# Redesigning a helical minibinder against SufU

The starting design was a 70-residue minibinder whose two helices lay against the zinc-dependent sulfurtransferase SufU.

Target sequence: MSLYESEAYEYLLDHYENPRNYGTLEDADISYEEGNPSCGDVIRIDVRTQEGRIADIRFSGKGCVISQASASILTELVKGKTLEEVKQMTKDDVLQALGIPISAMRLKCALLGLKVLKAGLYGIHRWPDEE

Starting binder sequence: MERRRERRERLRARRKAKLKLLSEFLQDFLEFLRAVRRSRDDDDDDERPAAMRAEMMEAFADFLRFFLAN

A model of the two together, with the target as the first chain:
């Protein structure tokens, strides 16, 4: 029995049920949407930047619990960060924030939000799991 | 009264989310078992598939402990 594991699952479920920063931004500087064809997940991310930082961010979409919760958590992690800090984010940053074991089969679900964010901000289309 | 209704709605939503997560983990576990069966004939000398199998079993066991305790 592990109390950390239970808390991590409750955290994930909370982000799924009550997604943070959900919706779109009319005045976004960048908007990008991508799906994961293997599971039907879709995530759109809108970003407004100001003075080299993420000033506001929204996500929307549909999909599995992990993809939606991960996108919600990601928007909380990046709000206020510099664009360089966001560019340097990796697979491990996202997985650490999720706090539960992610199987290889669900890794792309967990990383779709980061992939969309980096594609929209930097034109980097590779999956973050290669690093 | 409004707080009681809102609390019931939150508990229903949490149960639905837990069941959705369970179904997704079960789908993954079944696909993992099918992949294990397919690969069983091919390989005595590659340690990576064995380590991946252990990680998958740990992830599934971890989730089951959460699900059954809550």
């Amino acid at each position: 029995m592990s109390l950390y594991e239970s808390e991590a699952y409750e955290y994930l479920l909370d982000h799924y049920e009550n997604p943070r920063n959900y919706g779109t931004l009319e005045d976004a500087d960048i908007s990008y949407e991508e799906g994961n064809p293997s599971c039907g997940d879709v995530i759109r991310i809108d970003v407004r930047t100001q003075e080299g930082r993420i000033a506001d961010i929204r996500f929307s979409g549909k999909g599995c619990v992990i993809s939606q919760a991960s996108a919600s958590i990601l928007t909380e992690l990046v709000k206020g960060k510099t664009l360089e800090e966001v560019k340097q984010m990796t697979k491990d940053d996202v997985l650490q924030a999720l706090g539960i074991p992610i199987s290889a089969m669900r890794l792309k679900c967990a990383l779709l939000g980061l992939k969309v964010l980096k594609a929209g901000l930097y034109g980097i289309h590779r999956w973050p799991d290669e690093e | 009264m409004e707080r009681r209704r809102e609390r019931r709605e939150r508990l229903r939503a949490r149960r639905k989310a837990k069941l959705k997560l369970l179904s997704e983990f079960l789908q993954d576990f079944l696909e993992f078992l099918r992949a294990v069966r397919r690969s069983r004939d091919d390989d005595d000398d590659d340690e990576r598939p064995a380590a991946m199998r252990a990680e998958m079993m740990e992830a599934f066991a971890d989730f089951l402990r959460f699900f059954l305790a809550n």

The binder's first helix ran from target L13, Y16 and E17, past C64 and V65, to M105 and R106, with salt bridges near both ends. Its second helix covered target S6, Y9 and E10 and reached across to P101 and S103.

All structures and outcomes here come from computation, and no affinity was measured. Each variant was built on the current lead, the best design up to that point, and compared with it.

## L21V/D28L/F63Y

Predicted binding was much weaker with L21V/D28L/F63Y. In the starting design, binder L21 had rested on target V65, D28 had formed a salt bridge with target R106, and F63 had sat against target Y9. Leucine cannot form that bridge, valine has less reach than leucine, and tyrosine needs room for its hydroxyl. The variant could not be placed reliably on the target, so the loss could not be traced to any one change.

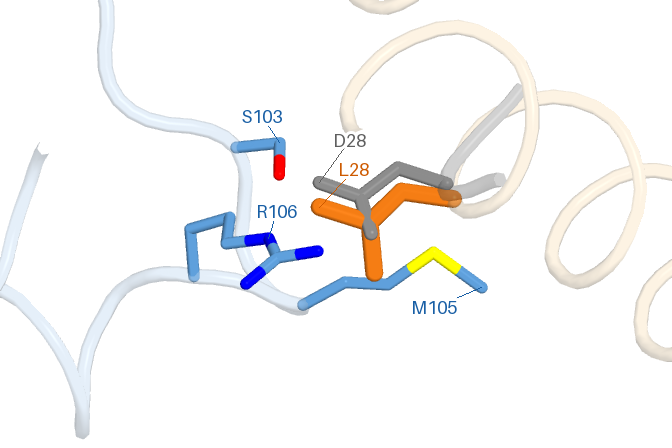
D28L near target S103, M105 and R106, with the variant overlaid on the earlier pose; the old side chain is gray, the new one orange and target residues blue. Here and below, any dashes link polar atoms that lie close in one sampled model; only those that persist from model to model count as bonds in the text.

## K20T/E24G

The pair K20T/E24G was computed to be unfavorable. Binder K20 had stretched across target Y16, C64 and V65, whereas the shorter threonine reached only V65. Binder E24 had lain against target C64 and R106 and hydrogen-bonded to the backbone of V65, and glycine kept no lasting contact. The binder shifted, and its R14 lost the salt bridge to target E10. Shortening both side chains probably left too little to hold the middle of the helix in place.

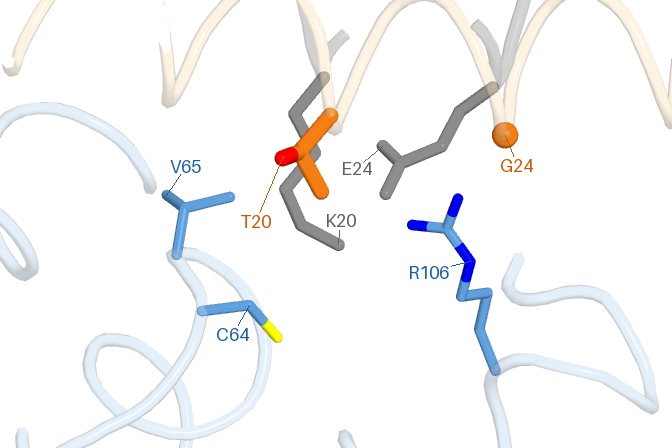
K20T and E24G with target C64, V65 and R106, the old binder superimposed on the new pose.

## K20F/D28N/R65Y

With K20F/D28N/R65Y, predicted affinity stayed about level, and the starting design remained the lead. The ring of binder F20 met target C64, V65, I66 and R106. Binder N28 gave up the salt bridge but hydrogen-bonded to the backbone of target P101 and S103, while the new Y65 only grazed target S6. The pose moved, and binder E24 traded its backbone partner, target V65, for S103. The new contacts seem to have roughly offset those lost.

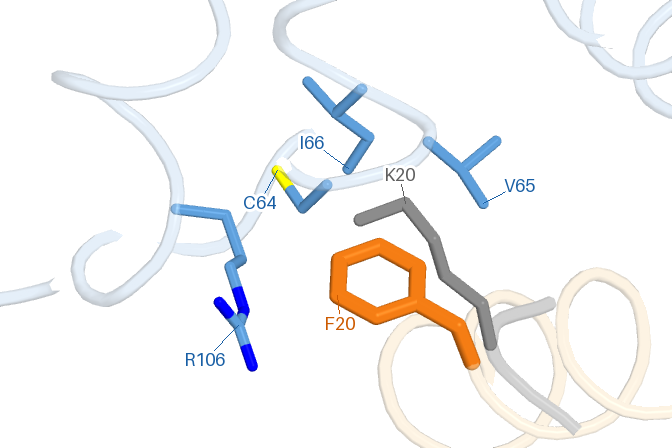
K20F among target C64, V65, I66 and R106, the old binder superimposed on the new pose.

## D62L/F63V/N70Y

The changes D62L/F63V/N70Y were expected to hurt. Binder D62 had sat close to the like charge of target E5, but it had also hydrogen-bonded to target Y9 and touched P101. Leucine removed the repulsion along with those contacts, and valine at binder position 63 no longer reached target Y9. Binder Y70 settled on target S6 and binder F25 picked up target Y9, but apparently neither made up for the losses.

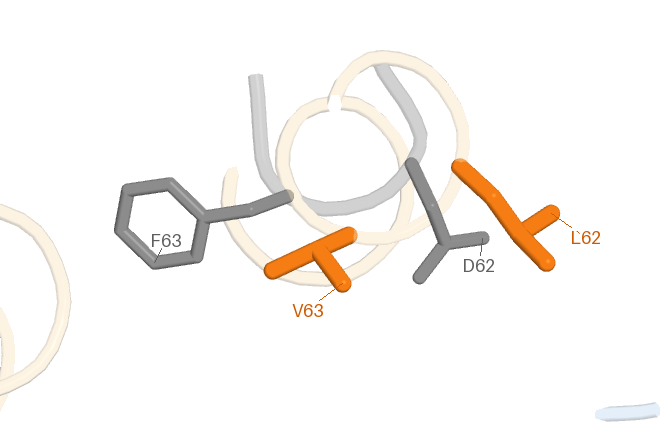
D62L and F63V, the old binder superimposed on the new pose, with no target residue near enough to draw.

## A13K/E24F/F32L

Predicted affinity decreased sharply for A13K/E24F/F32L. Binder A13 and F32 had only brushed target E17 and M105, respectively, while E24 had been central to the interface. Phenylalanine cannot accept the hydrogen bond that the glutamate took from the target backbone, which makes E24F the likeliest cause. There was no dependable model of the complex to check this against.

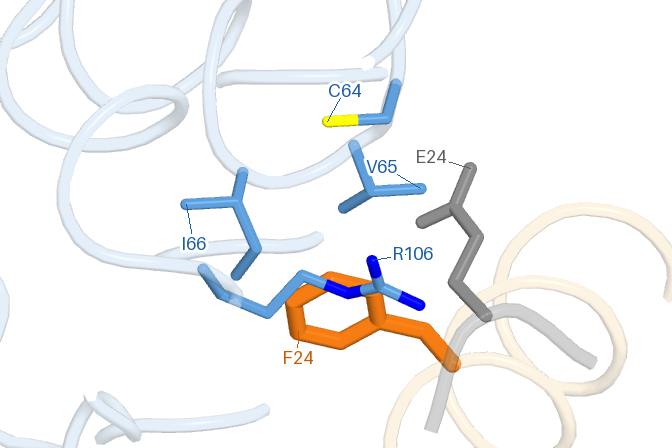
E24F beside target C64, V65, I66 and R106.

## A17F/M52W/N70T

A17F/M52W/N70T was computed to be strongly unfavorable, and its placement was uncertain. Binder A17 had fitted against target Y16 and E17, while M52 and N70 had made only marginal contact. An alanine that already touches the target often leaves little space for a ring, so crowding at binder position 17 was plausible. The bulky tryptophan could also have contributed.

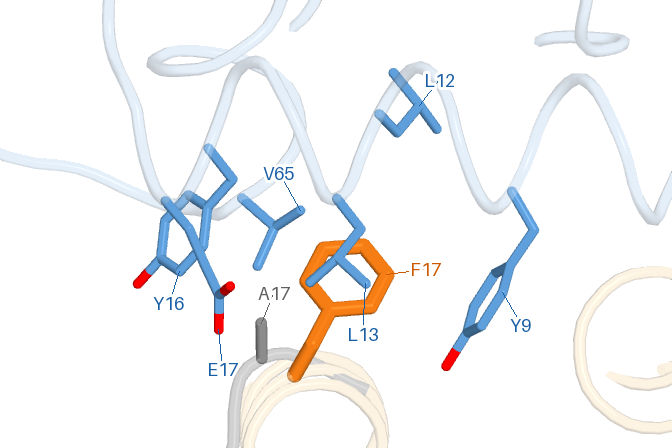
A17F with target Y9, L12, L13, Y16, E17 and V65.

## E24L/D28Y

Combining E24L and D28Y made predicted binding far weaker. These binder acids had sat about one helical turn apart, with E24 bonded to the backbone of target V65 and D28 paired with target R106. No trustworthy pose emerged without them. Although this patch includes hydrophobic side chains, its backbone NH and arginine probably need polar partners in the right places.

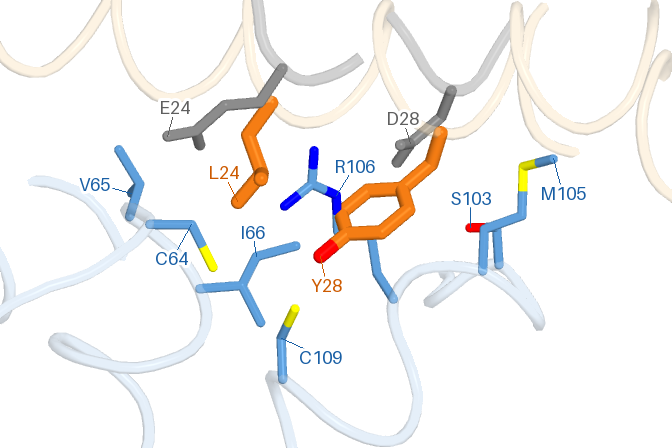
E24L and D28Y overlaid on the earlier pose, near target C64, V65, I66, S103, M105, R106 and C109.

## E31D/D62S

E31D/D62S was computed to be favorable and became the current lead. Binder D31 touched target M105 much as the glutamate had. Binder S62 kept the hydrogen bond to target Y9 and the contact with P101, and it replaced the like-charge encounter with target E5 by a hydrogen bond.

A small, neutral hydroxyl can relieve repulsion while still satisfying polar neighbors, which the earlier leucine could not do. That made serine the likelier source of the gain, although the two changes were not tested separately.

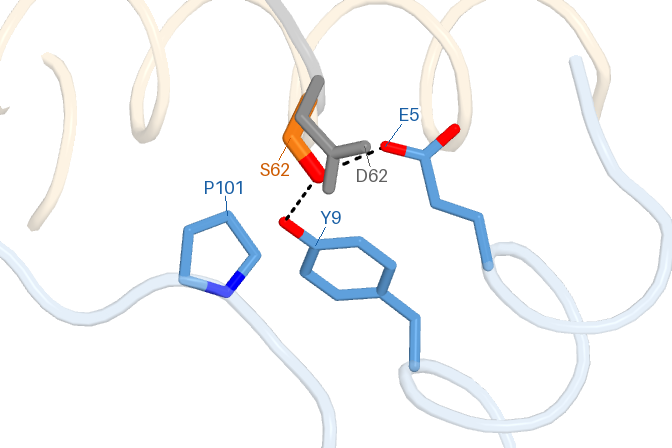
D62S with target E5, Y9 and P101.

## E24R/F63S

Predicted binding fell a long way with E24R/F63S. Arginine replaced the binder's hydrogen-bond acceptor for the V65 backbone and brought a positive charge toward target R106. Serine removed the binder ring that had rested on target Y9. Either could have been damaging, and the modelled complex was too uncertain to tell them apart.

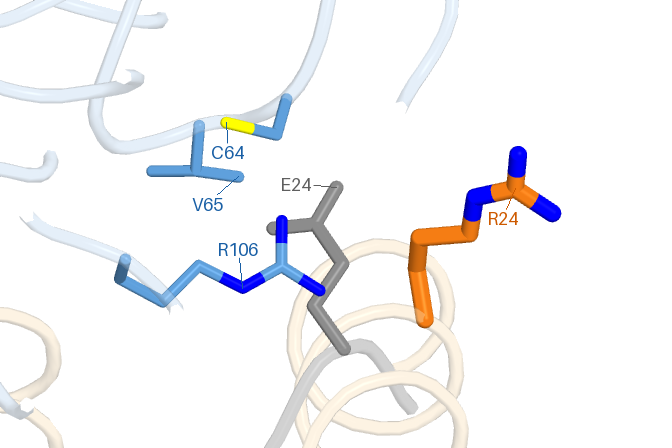
E24R overlaid on the earlier pose, beside target C64, V65 and R106.

## F66Y/L68R

For F66Y/L68R, predicted affinity increased, and both changes were carried forward. Binder Y66 kept the phenylalanine's contacts with target S6, Y9, E10 and L13 and added a hydrogen bond to E10. Tyrosine suits such a mixed surface because its ring covers nonpolar atoms while its hydroxyl can reach a carboxylate.

Binder position 68 stayed off the target before and after, so any effect there was presumably indirect. Elsewhere, binder N70 gained a hydrogen bond to target S6, and binder K18 lost touch with target L13.

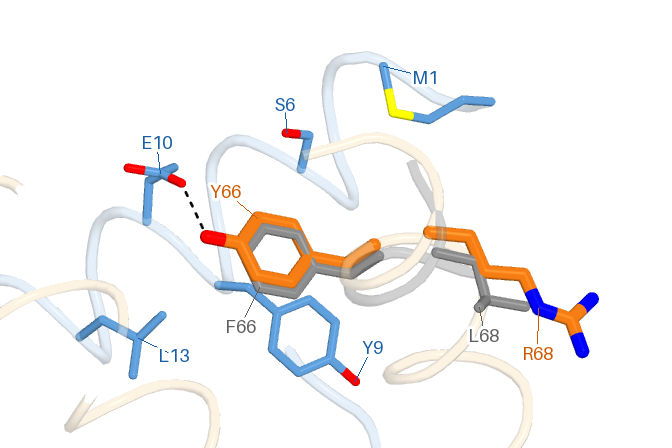
F66Y and L68R, shown with target M1, S6, Y9, E10 and L13.

## F25Y/L30E/A59E

Predicted binding was stronger with F25Y/L30E/A59E, which became the current lead. Binder F25 had lacked a lasting contact, but tyrosine rested on target I66. Binder A59 had only skimmed the target, whereas the longer glutamate hydrogen-bonded to both the backbone and side chain of target S103. Binder position 30 remained outside the interface.

Binder L21, M52 and R65 also gained contacts, with target I66, A104 and M1, respectively. The gain may have come from better coverage of both hydrophobic and polar surfaces, but it could not be assigned to one change.

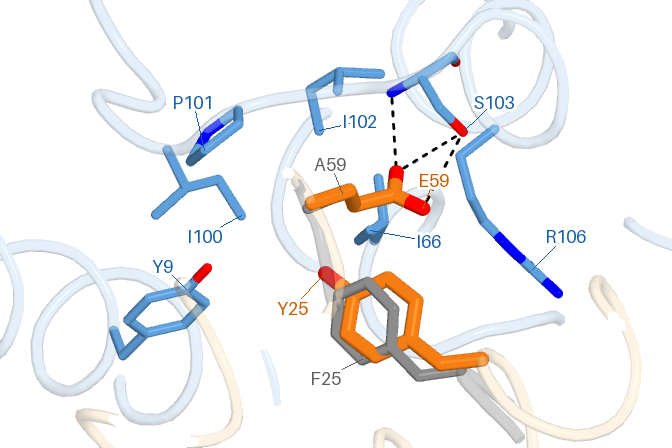
A59E and F25Y with target Y9, I66, I100, P101, I102, S103 and R106.

## M1P/L33F/A35M

M1P/L33F/A35M left predicted binding essentially unchanged and was not kept. None of these binder positions had held a lasting contact, and afterward only M35 came within grazing distance of target M105. Binder R14 gained a backbone-mediated hydrogen bond with target E17, while binder M52 slipped off target A104. A neutral result was consistent with changes so far toward the periphery.

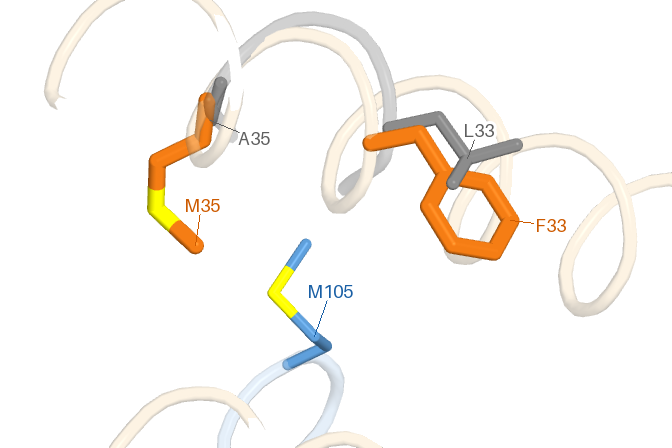
A35M and L33F, shown with target M105.

## F32L/M52E/F63I

The set F32L/M52E/F63I was expected to hurt considerably. Binder I63 still touched target Y9 but lost the backbone-mediated hydrogen bond seen with phenylalanine. Binder E52 hardly reached target A104, and L32 lost the faint contact with target M105. Binder E55 also let go of target S103 and A104, perhaps because another acid now sat nearby on the same helix. The second helix appeared to loosen, and new contacts from binder K18 and L21 did not compensate.

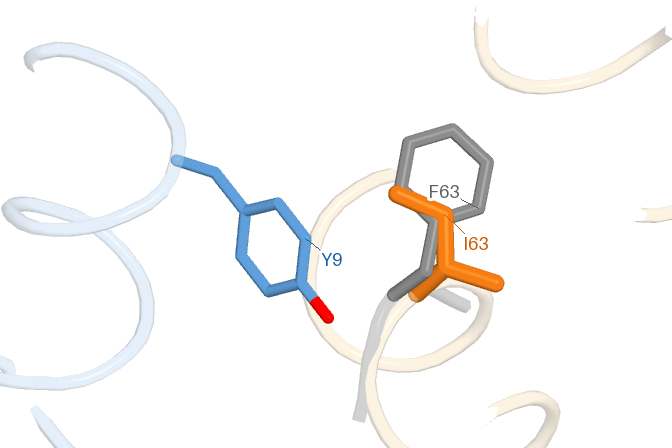
F63I beside target Y9.

## R14K/D28R

R14K/D28R brought a large decrease in predicted affinity, with no credible placement on the target. Binder R14 had bridged target E10 and E17, and lysine keeps the charge but lacks arginine's broad hydrogen-bonding group. D28R reversed the binder charge facing target R106, probably turning attraction into repulsion. That was the more drastic change, so the result said little about lysine alone.

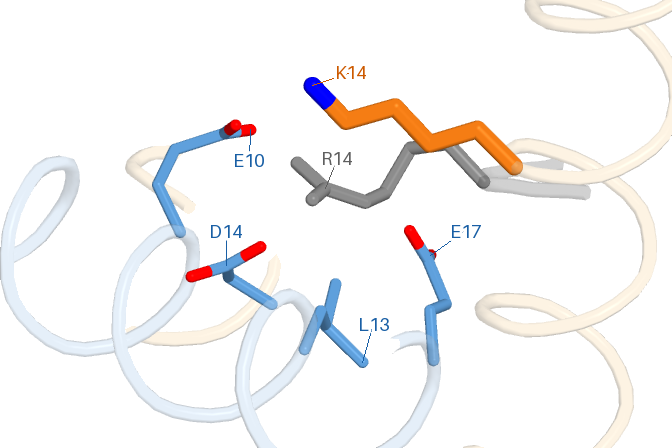
R14K overlaid on the earlier pose, near target E10, L13, D14 and E17.

## E24R/Y25N/R65F

Predicted binding was far weaker for E24R/Y25N/R65F, and the pose was unresolved. Arginine again displaced the binder's backbone-binding glutamate, and asparagine removed the ring that had covered target I66. In the current lead, binder R65 touched target M1 and formed a salt bridge with target E5, which phenylalanine could not keep. All three changes thus affected working contacts.

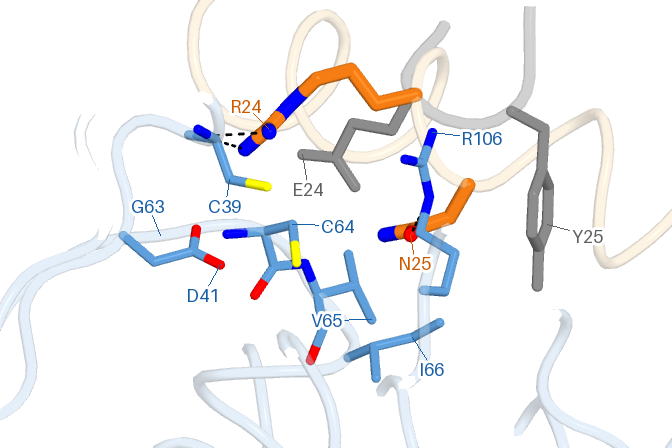
E24R and Y25N with target C39, D41, G63, C64, V65, I66 and R106.

## Y25D/F32V/S62W

Y25D/F32V/S62W was computed to be highly unfavorable. Aspartate put a charge where the binder had met hydrophobic target I66, and tryptophan added bulk where the binder's serine had fitted among target E5, Y9 and P101. Binder F32 had little target contact, though valine could have disturbed the binder's own helix. Without a reliable pose, these explanations remained tentative.

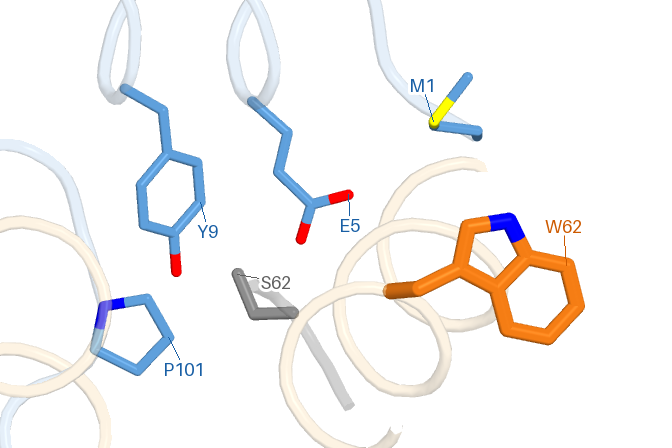
S62W overlaid on the earlier pose, near target M1, E5, Y9 and P101.

## What the predictions favor against SufU

The best design overall carried F25Y/L30E/E31D/A59E/D62S/F66Y/L68R. Its predicted binding was much stronger than that of the start, and its interface was modelled with confidence.

Final binder sequence: MERRRERRERLRARRKAKLKLLSEYLQDFEDFLRAVRRSRDDDDDDERPAAMRAEMMEEFASFLRYFRAN

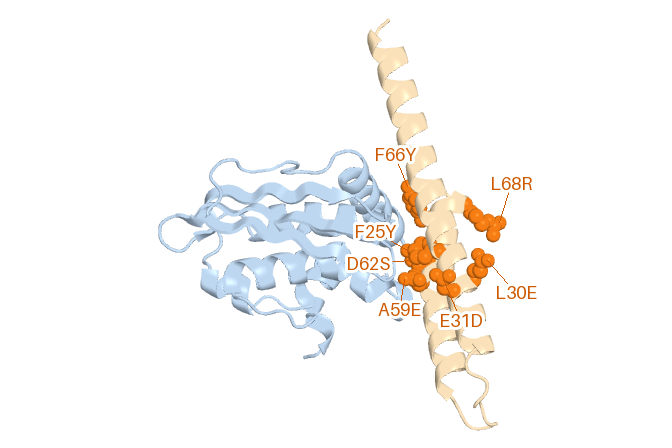
The final complex, with the target pale blue, the binder pale orange and side chains that differ from the start as orange spheres.

Because changes came in groups, the preferences at single positions are inferences. On the binder's first helix, the predictions favor R14 between target E10 and E17, a small residue at 17, and a large enough side chain at 20 to cover target C64 and V65. L21 and Y25 supply the hydrophobic contact with target I66. Glutamate at binder position 24 serves the V65 backbone, and every variant replacing it had weaker predicted binding. Binder position 28 favors aspartate opposite target R106, although asparagine was tolerated in a shifted pose.

On the second helix, the predictions favor M52 against target A104, E55 and E59 along target S103 and A104, and a small neutral hydroxyl at 62 between target E5 and Y9. Binder F63 covers target Y9, R65 pairs with target E5, and Y66 offers both a ring and a hydrogen bond to target E10.

The changes to avoid, by these predictions, are positive charges facing target R106, hydrophobic replacements for binder E24 or D28, large side chains at binder positions 17 and 62, and replacing binder F63 or putting a small polar residue at 25.